The only tyrosine in the target, an antitoxin VbhA domain-containing protein from Alphaproteobacteria, lay in a largely helical site that mixed aliphatic and charged side chains. A nanobody of 117 residues was modelled against this site. Every structure and outcome described here was computed, and none was measured.

Target sequence: MPPTPRPAISNEERSRREQEVGFARGSVHFKGGVLSEAVEQLSARYVGGEIDSDELTAAILVAESTRTTAITR

Starting nanobody: QLQLVESGGGLVQAGGSLRLSCTASGSSDIMGWFRQGPGKEREFVASIRWSTGRTYYVDSVKGRFTISRDNAKNTLYLQMNSLKSEDTAVYYCAASDSRIPFGMDHWGKGTRVTVSS

The two are predicted to dock like this:
């Protein structure tokens, strides 16, 4: 595995990302759904600073098209 | 209520080009195109985030399709070049209310594209 020199995000930015993802998850739960395991793993990478919001968005949209969807009840 | 209306679909010969349009009644930071071919599941095609200008494409259309937006007209475009029979589908415009979309919230009714050999 090659070294990845991506700078760590600040504690403040990590907290902001946690709140952002938490709000979006809550919206899904309000509509009667749950996030898939794959989407939760992608979200955790975003919160941890491994990927940015555009990378997360693209990955989720691809997952939507394969019906590994964020919403199931 | 955000409304999305697609146009520009039609019958085109393989190797040809077509430009799809999607007029939006409001603004959204994340918009994109999806398609559903005969007997197939809906699939992602392309997306754009206005705040960053960042675009994404499914591998099968990369280099052939270009997503863009005209802010003055509140219109999203999909320029489709070098069309193939496998591009035959109903194309849907979609938009999200969320900065991180765990699903698109608004969908157009679709515009049909048929690519003949």
């Amino acid at each position: 595995m090659p070294p990845t020199p991506r700078p760590a995000i600040s504690n403040e930015e990590r907290s902001r990302r946690e709140q952002e993802v938490g709000f979006a998850r809550g919206s899904v739960h309000f509509k009667g759904g749950v996030l898939s395991e794959a989407v939760e793993q992608l979200s955790a990478r975003y919160v941890g600073g491994e990927i940015d919001s555009d990378e997360l968005t693209a990955a989720i949209l691809v997952a939507e098209s394969t019906r590994t969807t964020a919403i199931t009840r | 209520q955000l409304q999305l209306v697609e146009s520009g679909g039609g019958l085109v010969q393989a190797g040809g080009s077509l430009r799809l349009s999607c007029t939006a009644s409001g603004s959204s930071d994340i918009m994109g195109w999806f398609r559903q071919g005969p007997g197939k599941e809906r699939e992602f095609v392309a997306s754009i985030r206005w705040s960053t200008g960042r675009t994404y494409y499914v591998d099968s259309v990369k280099g052939r399709f270009t997503i863009s937006r005209d802010n003055a007209k509140n219109t999203l475009y999909l320029q489709m070049n070098s069309l193939k029979s496998e591009d035959t589908a109903v194309y849907y415009c979609a938009a999200s209310d969320s900065r991180i979309p765990f699903g698109m919230d608004h969908w157009g009714k679709g515009t049909r594209v048929t690519v003949s050999s």

Residues were numbered sequentially along each chain, not by an antibody scheme. The target tyrosine, Y46, lay against binder I100 in CDR3, the third binding loop. Each mutant was made from, and compared with, the best design so far, called the parent.

## Mutant 1: F102V

Binder F102, in CDR3, rested against target A24, V28, L35, V39 and I60. In silico, F102V left affinity about the same, and the parent was retained. Valine kept all these partners except V39 as the pose shifted, suggesting that this hydrophobic patch did not require a ring.

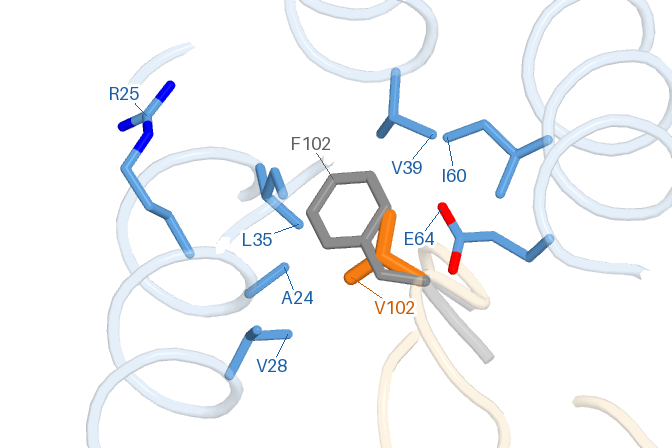
F102V near target A24, V28, L35 and I60, with the old side chain gray, the new one orange and target residues blue. Throughout, dashed lines are the polar contacts of just the one model drawn; the description keeps to bonds found in a majority of the models.

## Mutant 2: S96A and P101Y

Binder S96, at the base of CDR3, had no steady target contact, while P101 touched target T57. For S96A with P101Y, the prediction was improved binding, and this mutant became the parent. Y101 reached target I60 and L61 as well as T57, whereas A96 made no lasting contact. Covering more of the helix with a ring probably helped, although the pairing left each edit's share uncertain.

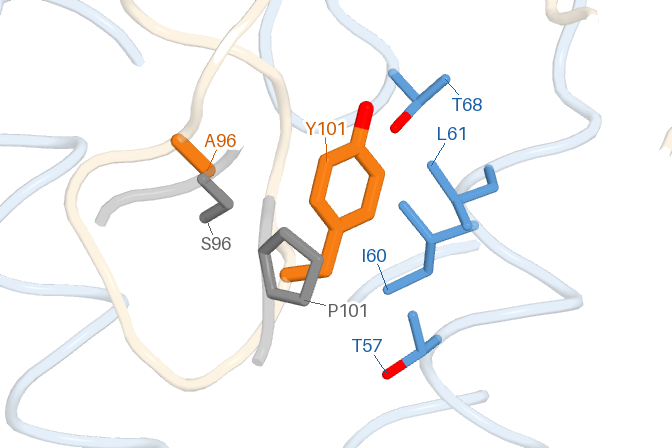
P101Y and S96A, with target T57, I60 and L61.

## Mutant 3: Y56N and D97W

Binder Y56, at the edge of CDR2, hydrogen-bonded to target D54 and lay against T57, A58 and L61. Binder D97 formed a salt bridge with target K31. The computed verdict on Y56N with D97W was reduced binding. N56 kept only target A58 and L61, and W97 found no steady partner, so either loss could have been responsible.

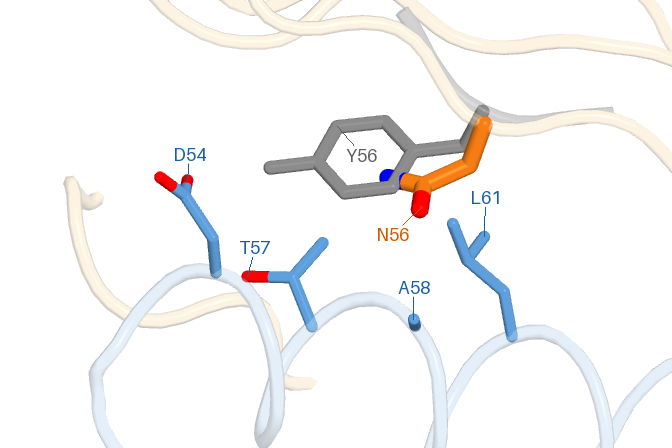
Y56N beside target D54, T57, A58 and L61.

## Mutant 4: Y101F

Y101F removed the hydroxyl from the binder ring that covered target T57, I60 and L61. Introducing it brought a decline in predicted binding. Phenylalanine touched the same residues, while neighbouring binder F102 lost target R25 and V28. The hydroxyl apparently mattered, but the ring's own contacts did not show why.

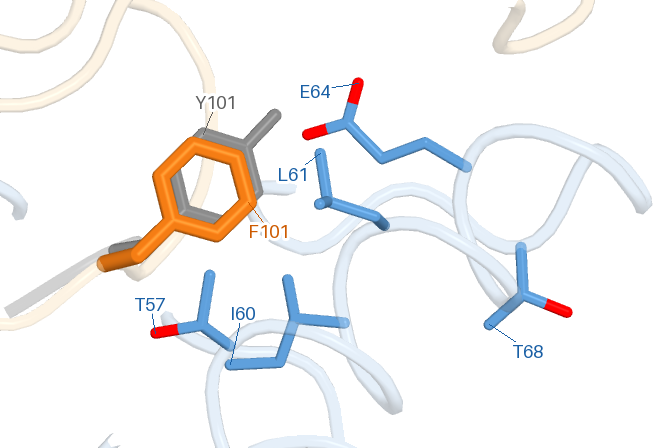
Y101F beside target T57, I60, L61 and E64.

## Mutant 5: D29Y and F102L

Binder D29, in CDR1, had no steady partner. Binder F102 touched target A24, R25, V28, L35, V39 and I60, with a backbone hydrogen bond to T69. The modelled affinity of the D29Y and F102L mutant came out ahead, and both edits were carried forward.

L102 touched just target A24, L35 and V39, and Y29 stayed off the interface. In the binder framework, F34 gained contact with target E64, and F44 a backbone hydrogen bond to target S65. The smaller leucine may have let the nanobody settle better, though D29Y could also have contributed.

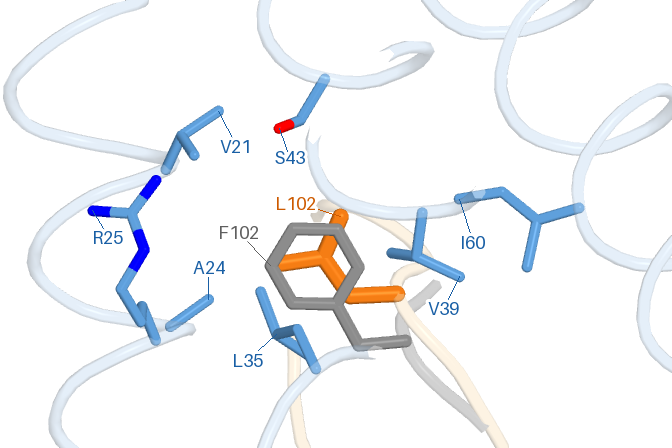
F102L among target A24, L35, V39 and I60.

## Mutant 6: R54N and Y101N

Binder R54, in CDR2, formed a salt bridge with target D54. Binder Y101 now covered target T57, I60, L61 and E64, and hydrogen-bonded to E64. The effect of R54N with Y101N was to weaken predicted binding greatly. No reliable pose emerged, plausibly because a charge pair and a broad aromatic surface were removed together.

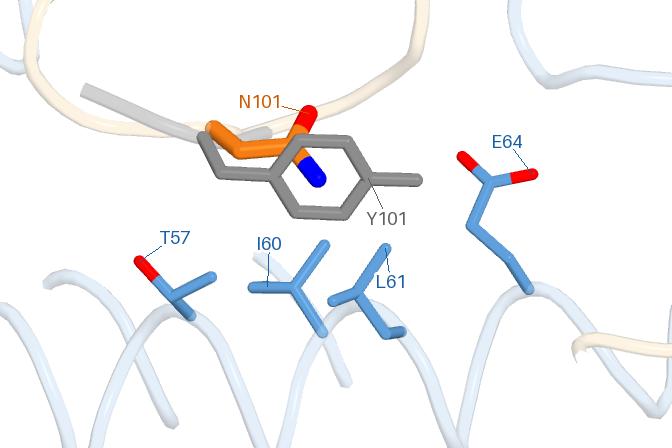
Y101N with target T57, I60, L61 and E64.

## Mutant 7: S98F

Binder S98, in CDR3, only grazed target A24. In silico, S98F lowered affinity sharply. The ring found no steady contact, the pose shifted, and binder F44 lost its hydrogen bond to target S65, although binder R99 gained a salt bridge with target E20. Bulk here may have disturbed the seating of the loop.

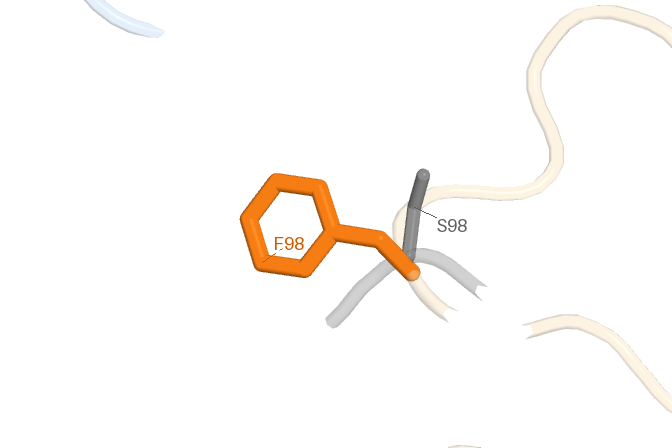
S98F, with the parent laid onto the mutant's pose.

## Mutant 8: S98P and L102F

Binder S98 brushed target A24, and binder L102 sat against target A24, L35 and V39. For S98P with L102F, the prediction was much weaker binding. The complex could not be modelled with confidence. Since earlier parents had accommodated F102, suspicion fell mainly on proline, which restricts the backbone.

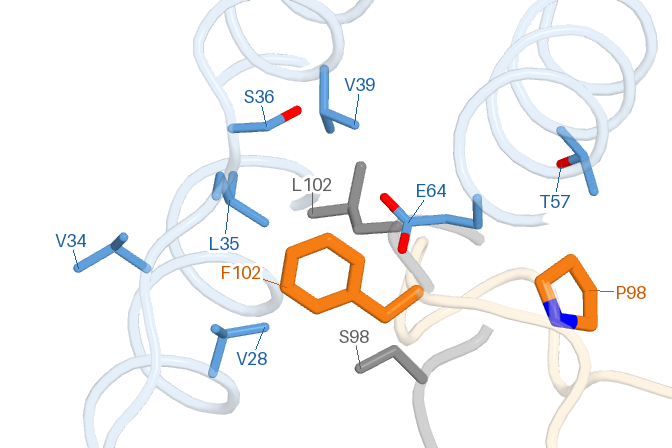
L102F and S98P, with target V28, L35 and V39.

## Mutant 9: R54N and S98M

R54N removed the binder's charged partner for target D54, and S98M lengthened the side chain near target A24. The computed verdict was greatly reduced binding. M98 did lie against target F23 and A24, but N54 scarcely reached target D54, and binder F34, F44 and Y56 all lost interactions. The new hydrophobic contact seemingly could not repay these losses.

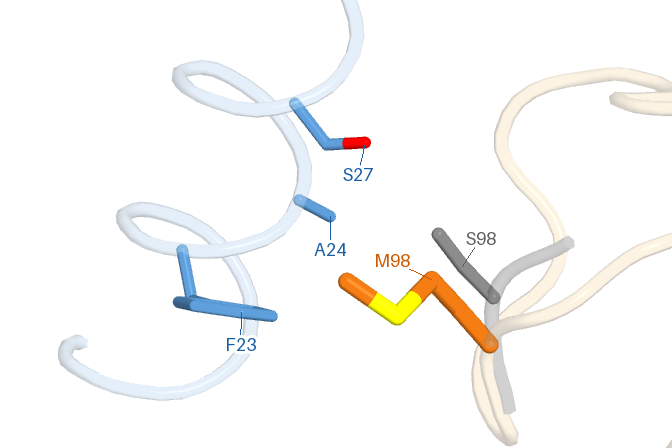
S98M beside target F23, A24 and S27.

## Mutant 10: R99K and L102N

In CDR3, R99 lightly touched target E20, while L102 occupied the patch of target A24, L35 and V39. Introducing R99K and L102N brought a steep decline in predicted binding, with no dependable pose. Lysine preserved the charge, so the likelier cause was asparagine, whose polar amide is costly to bury among hydrophobic groups.

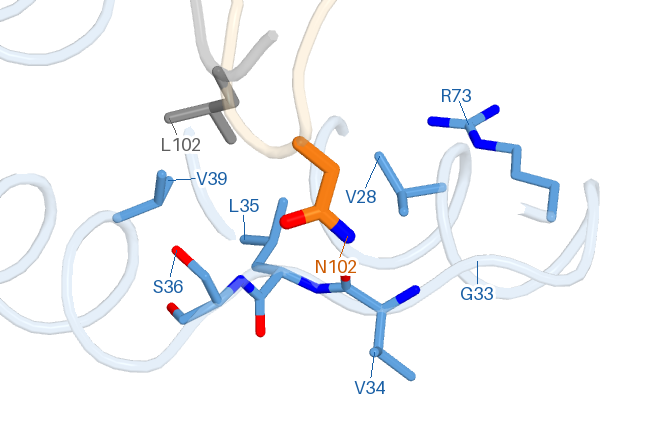
L102N, laid onto the earlier pose, near target V28, L35 and V39.

## Mutant 11: L102V and G103Y

L102V shortened the binder side chain on target A24, L35 and V39, and G103Y replaced a glycine that skimmed target I60 and E64. The modelled affinity came out far behind the parent's, and no pose was trustworthy. Valine had been tolerated in mutant 1, which pointed tentatively to the loss of glycine.

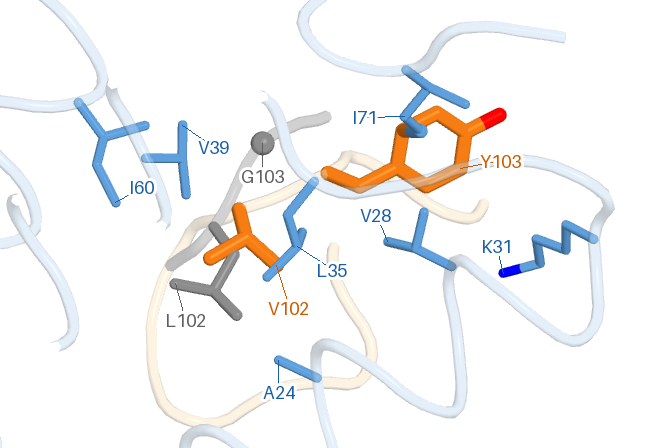
L102V and G103Y, with target A24, L35, V39 and I60.

## Mutant 12: Y56L and M104Y

Binder Y56 hydrogen-bonded to target D54 and covered T57, A58 and L61, while binder M104, in CDR3, made a backbone hydrogen bond to target E64. What Y56L and M104Y did to predicted binding was weaken it severely. The nanobody could not be placed reliably. Leucine lacked the tyrosine's hydroxyl and flat face, but crowding by Y104 was also possible.

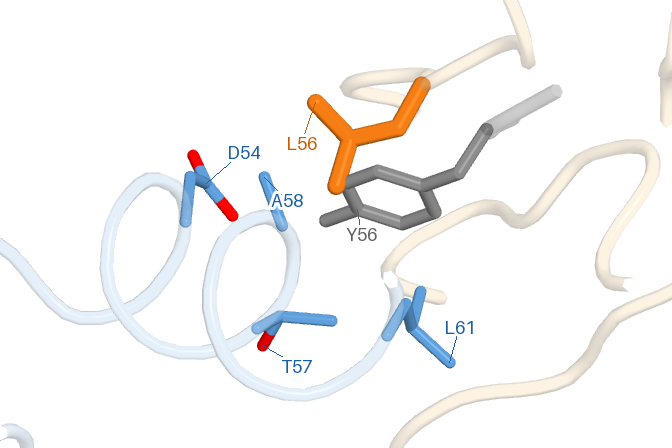
Y56L with target D54, T57, A58 and L61.

## Mutant 13: G103N

Binder G103 made only glancing contact with target I60 and E64. In silico, G103N alone lowered affinity greatly, leaving no credible pose. Glycine fits tight spaces and adopts backbone angles that other residues resist, and the loop may have relied on either property.

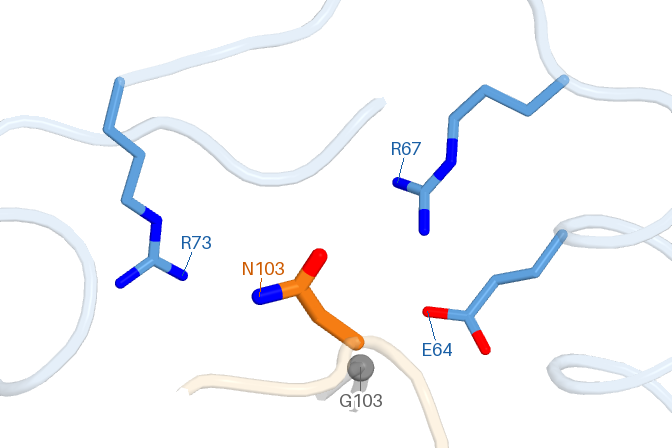
G103N, laid onto the earlier pose, near target E64, R67 and R73.

## Mutant 14: I30D and R49Y

Target T57 was grazed by binder I30, in CDR1, and hydrogen-bonded by binder R49, in CDR2. For I30D with R49Y, the prediction was weaker binding. Neither new residue held a steady contact, so the loss of these interactions with T57 was the simplest explanation.

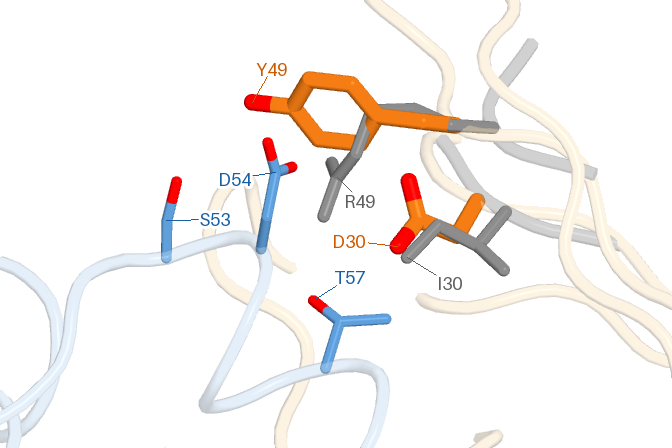
R49Y and I30D, with target S53, D54 and T57.

## Mutant 15: I100V and L102I

Binder I100 nestled against target E20, Y46, S53 and L56, and binder L102 against target A24, L35 and V39. The computed verdict on I100V with L102I was greatly reduced binding. I102 kept its partners, but V100 lost target Y46 and S53, and binder F44 lost its hydrogen bond to target S65. Valine was perhaps too short, although isoleucine's branching near the backbone could also have strained the loop.

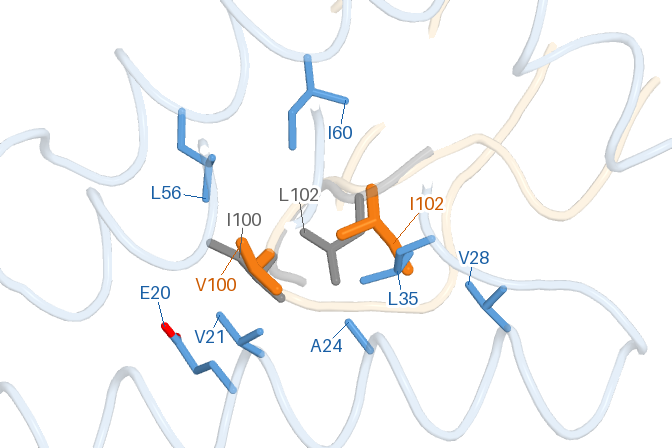
L102I and I100V, with target E20, A24, L35 and L56.

## Mutant 16: Y101P

Y101P replaced the binder ring that covered target T57, I60, L61 and E64 and hydrogen-bonded to E64. Introducing it brought a large decline in predicted binding, without a reliable pose. Proline had been accommodated in the starting design, but this parent apparently depended on the reach of tyrosine.

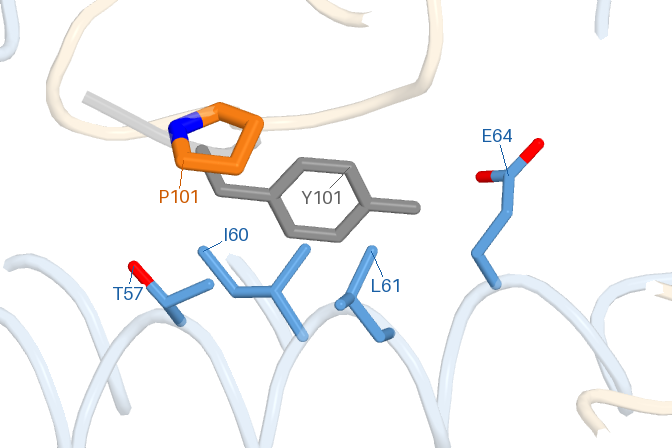
Y101P with target T57, I60, L61 and E64.

## Mutant 17: Y101W

Y101W enlarged the same binder ring on target T57, I60, L61 and E64. The modelled affinity came out far behind the parent's. In a shifted pose, W101 touched target E20, V21, A24, L35, L56 and I60 and hydrogen-bonded to S43, leaving T57, L61 and E64. The indole probably did not fit the tyrosine's place, and its new contacts did not appear to compensate.

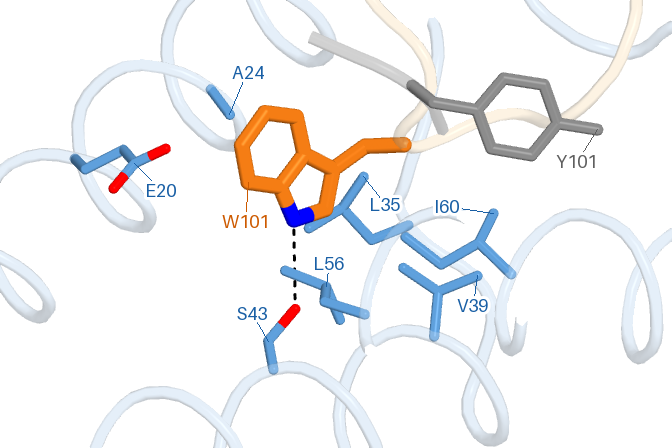
Y101W, with the parent laid onto the mutant's pose, near target E20, A24, S43 and I60.

## Mutant 18: R99K and Y101P

Binder R99 skimmed target E20, and binder Y101 lay along the target helix from T57 to E64. The effect of R99K with Y101P was to weaken predicted binding greatly. No convincing pose was found. Y101P alone had done the same, so little could be learned about lysine.

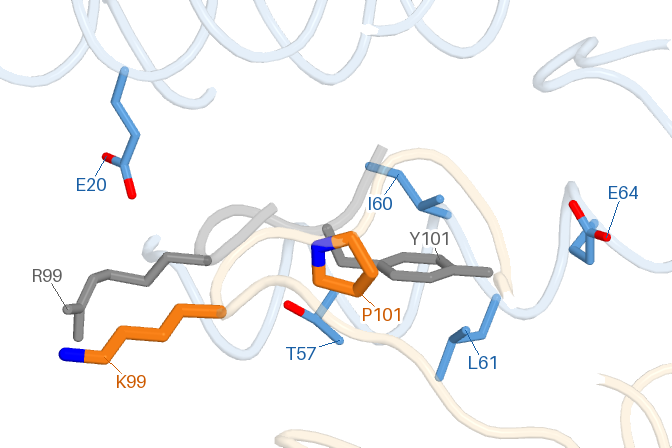
Y101P and R99K, with target E20, T57, L61 and E64.

## Mutant 19: D97T

Binder D97, in CDR3, formed a salt bridge with target K31. In silico, D97T raised affinity, and the edit was kept. T97 hardly touched K31, but binder F44 now lay against target E64 and exchanged its hydrogen bond to S65 for one joining its backbone to that of E64. Binder V58 gained target S65, while binder Y56 lost its hydrogen bond to target D54. Releasing the salt bridge may have let the framework seat better, a benefit not seen when D97W accompanied Y56N.

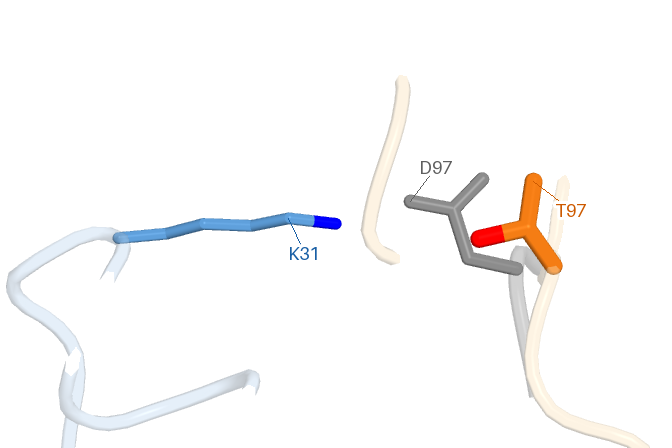
D97T beside target K31.

## What the target favored

Mutant 19 was the best design overall, carrying D29Y, S96A, D97T, P101Y and F102L. It was predicted to bind far better than the starting nanobody, with a confidently modelled interface.

Final nanobody: QLQLVESGGGLVQAGGSLRLSCTASGSSYIMGWFRQGPGKEREFVASIRWSTGRTYYVDSVKGRFTISRDNAKNTLYLQMNSLKSEDTAVYYCAAATSRIYLGMDHWGKGTRVTVSS

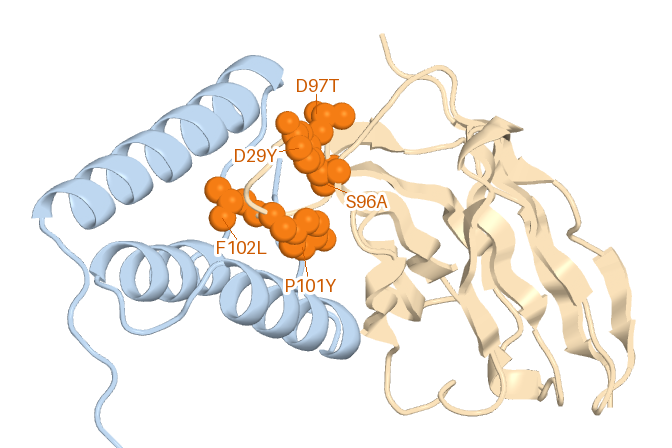
The final complex, with the target pale blue, the binder pale orange and side chains that differ from the start as orange spheres.

The predictions favored a hydrophobic core in binder CDR3: isoleucine at 100 reaching target Y46, tyrosine at 101 covering target T57, I60 and L61 and hydrogen-bonding to E64, and leucine at 102 on target A24, L35 and V39. Binder Y56, F34, F44 and V58 extended the contact along the target helix from T57 to S65. Around this core, binder R54, R99 and D105 paired with target D54, E20 and K31 respectively, and binder R49 hydrogen-bonded to target T57.

The predictions also favored threonine over aspartate at binder position 97, and keeping the small S98 and G103. They disfavored every replacement tried for Y101, as well as paired edits that shortened I100, made position 102 polar, or removed R49, R54 or Y56.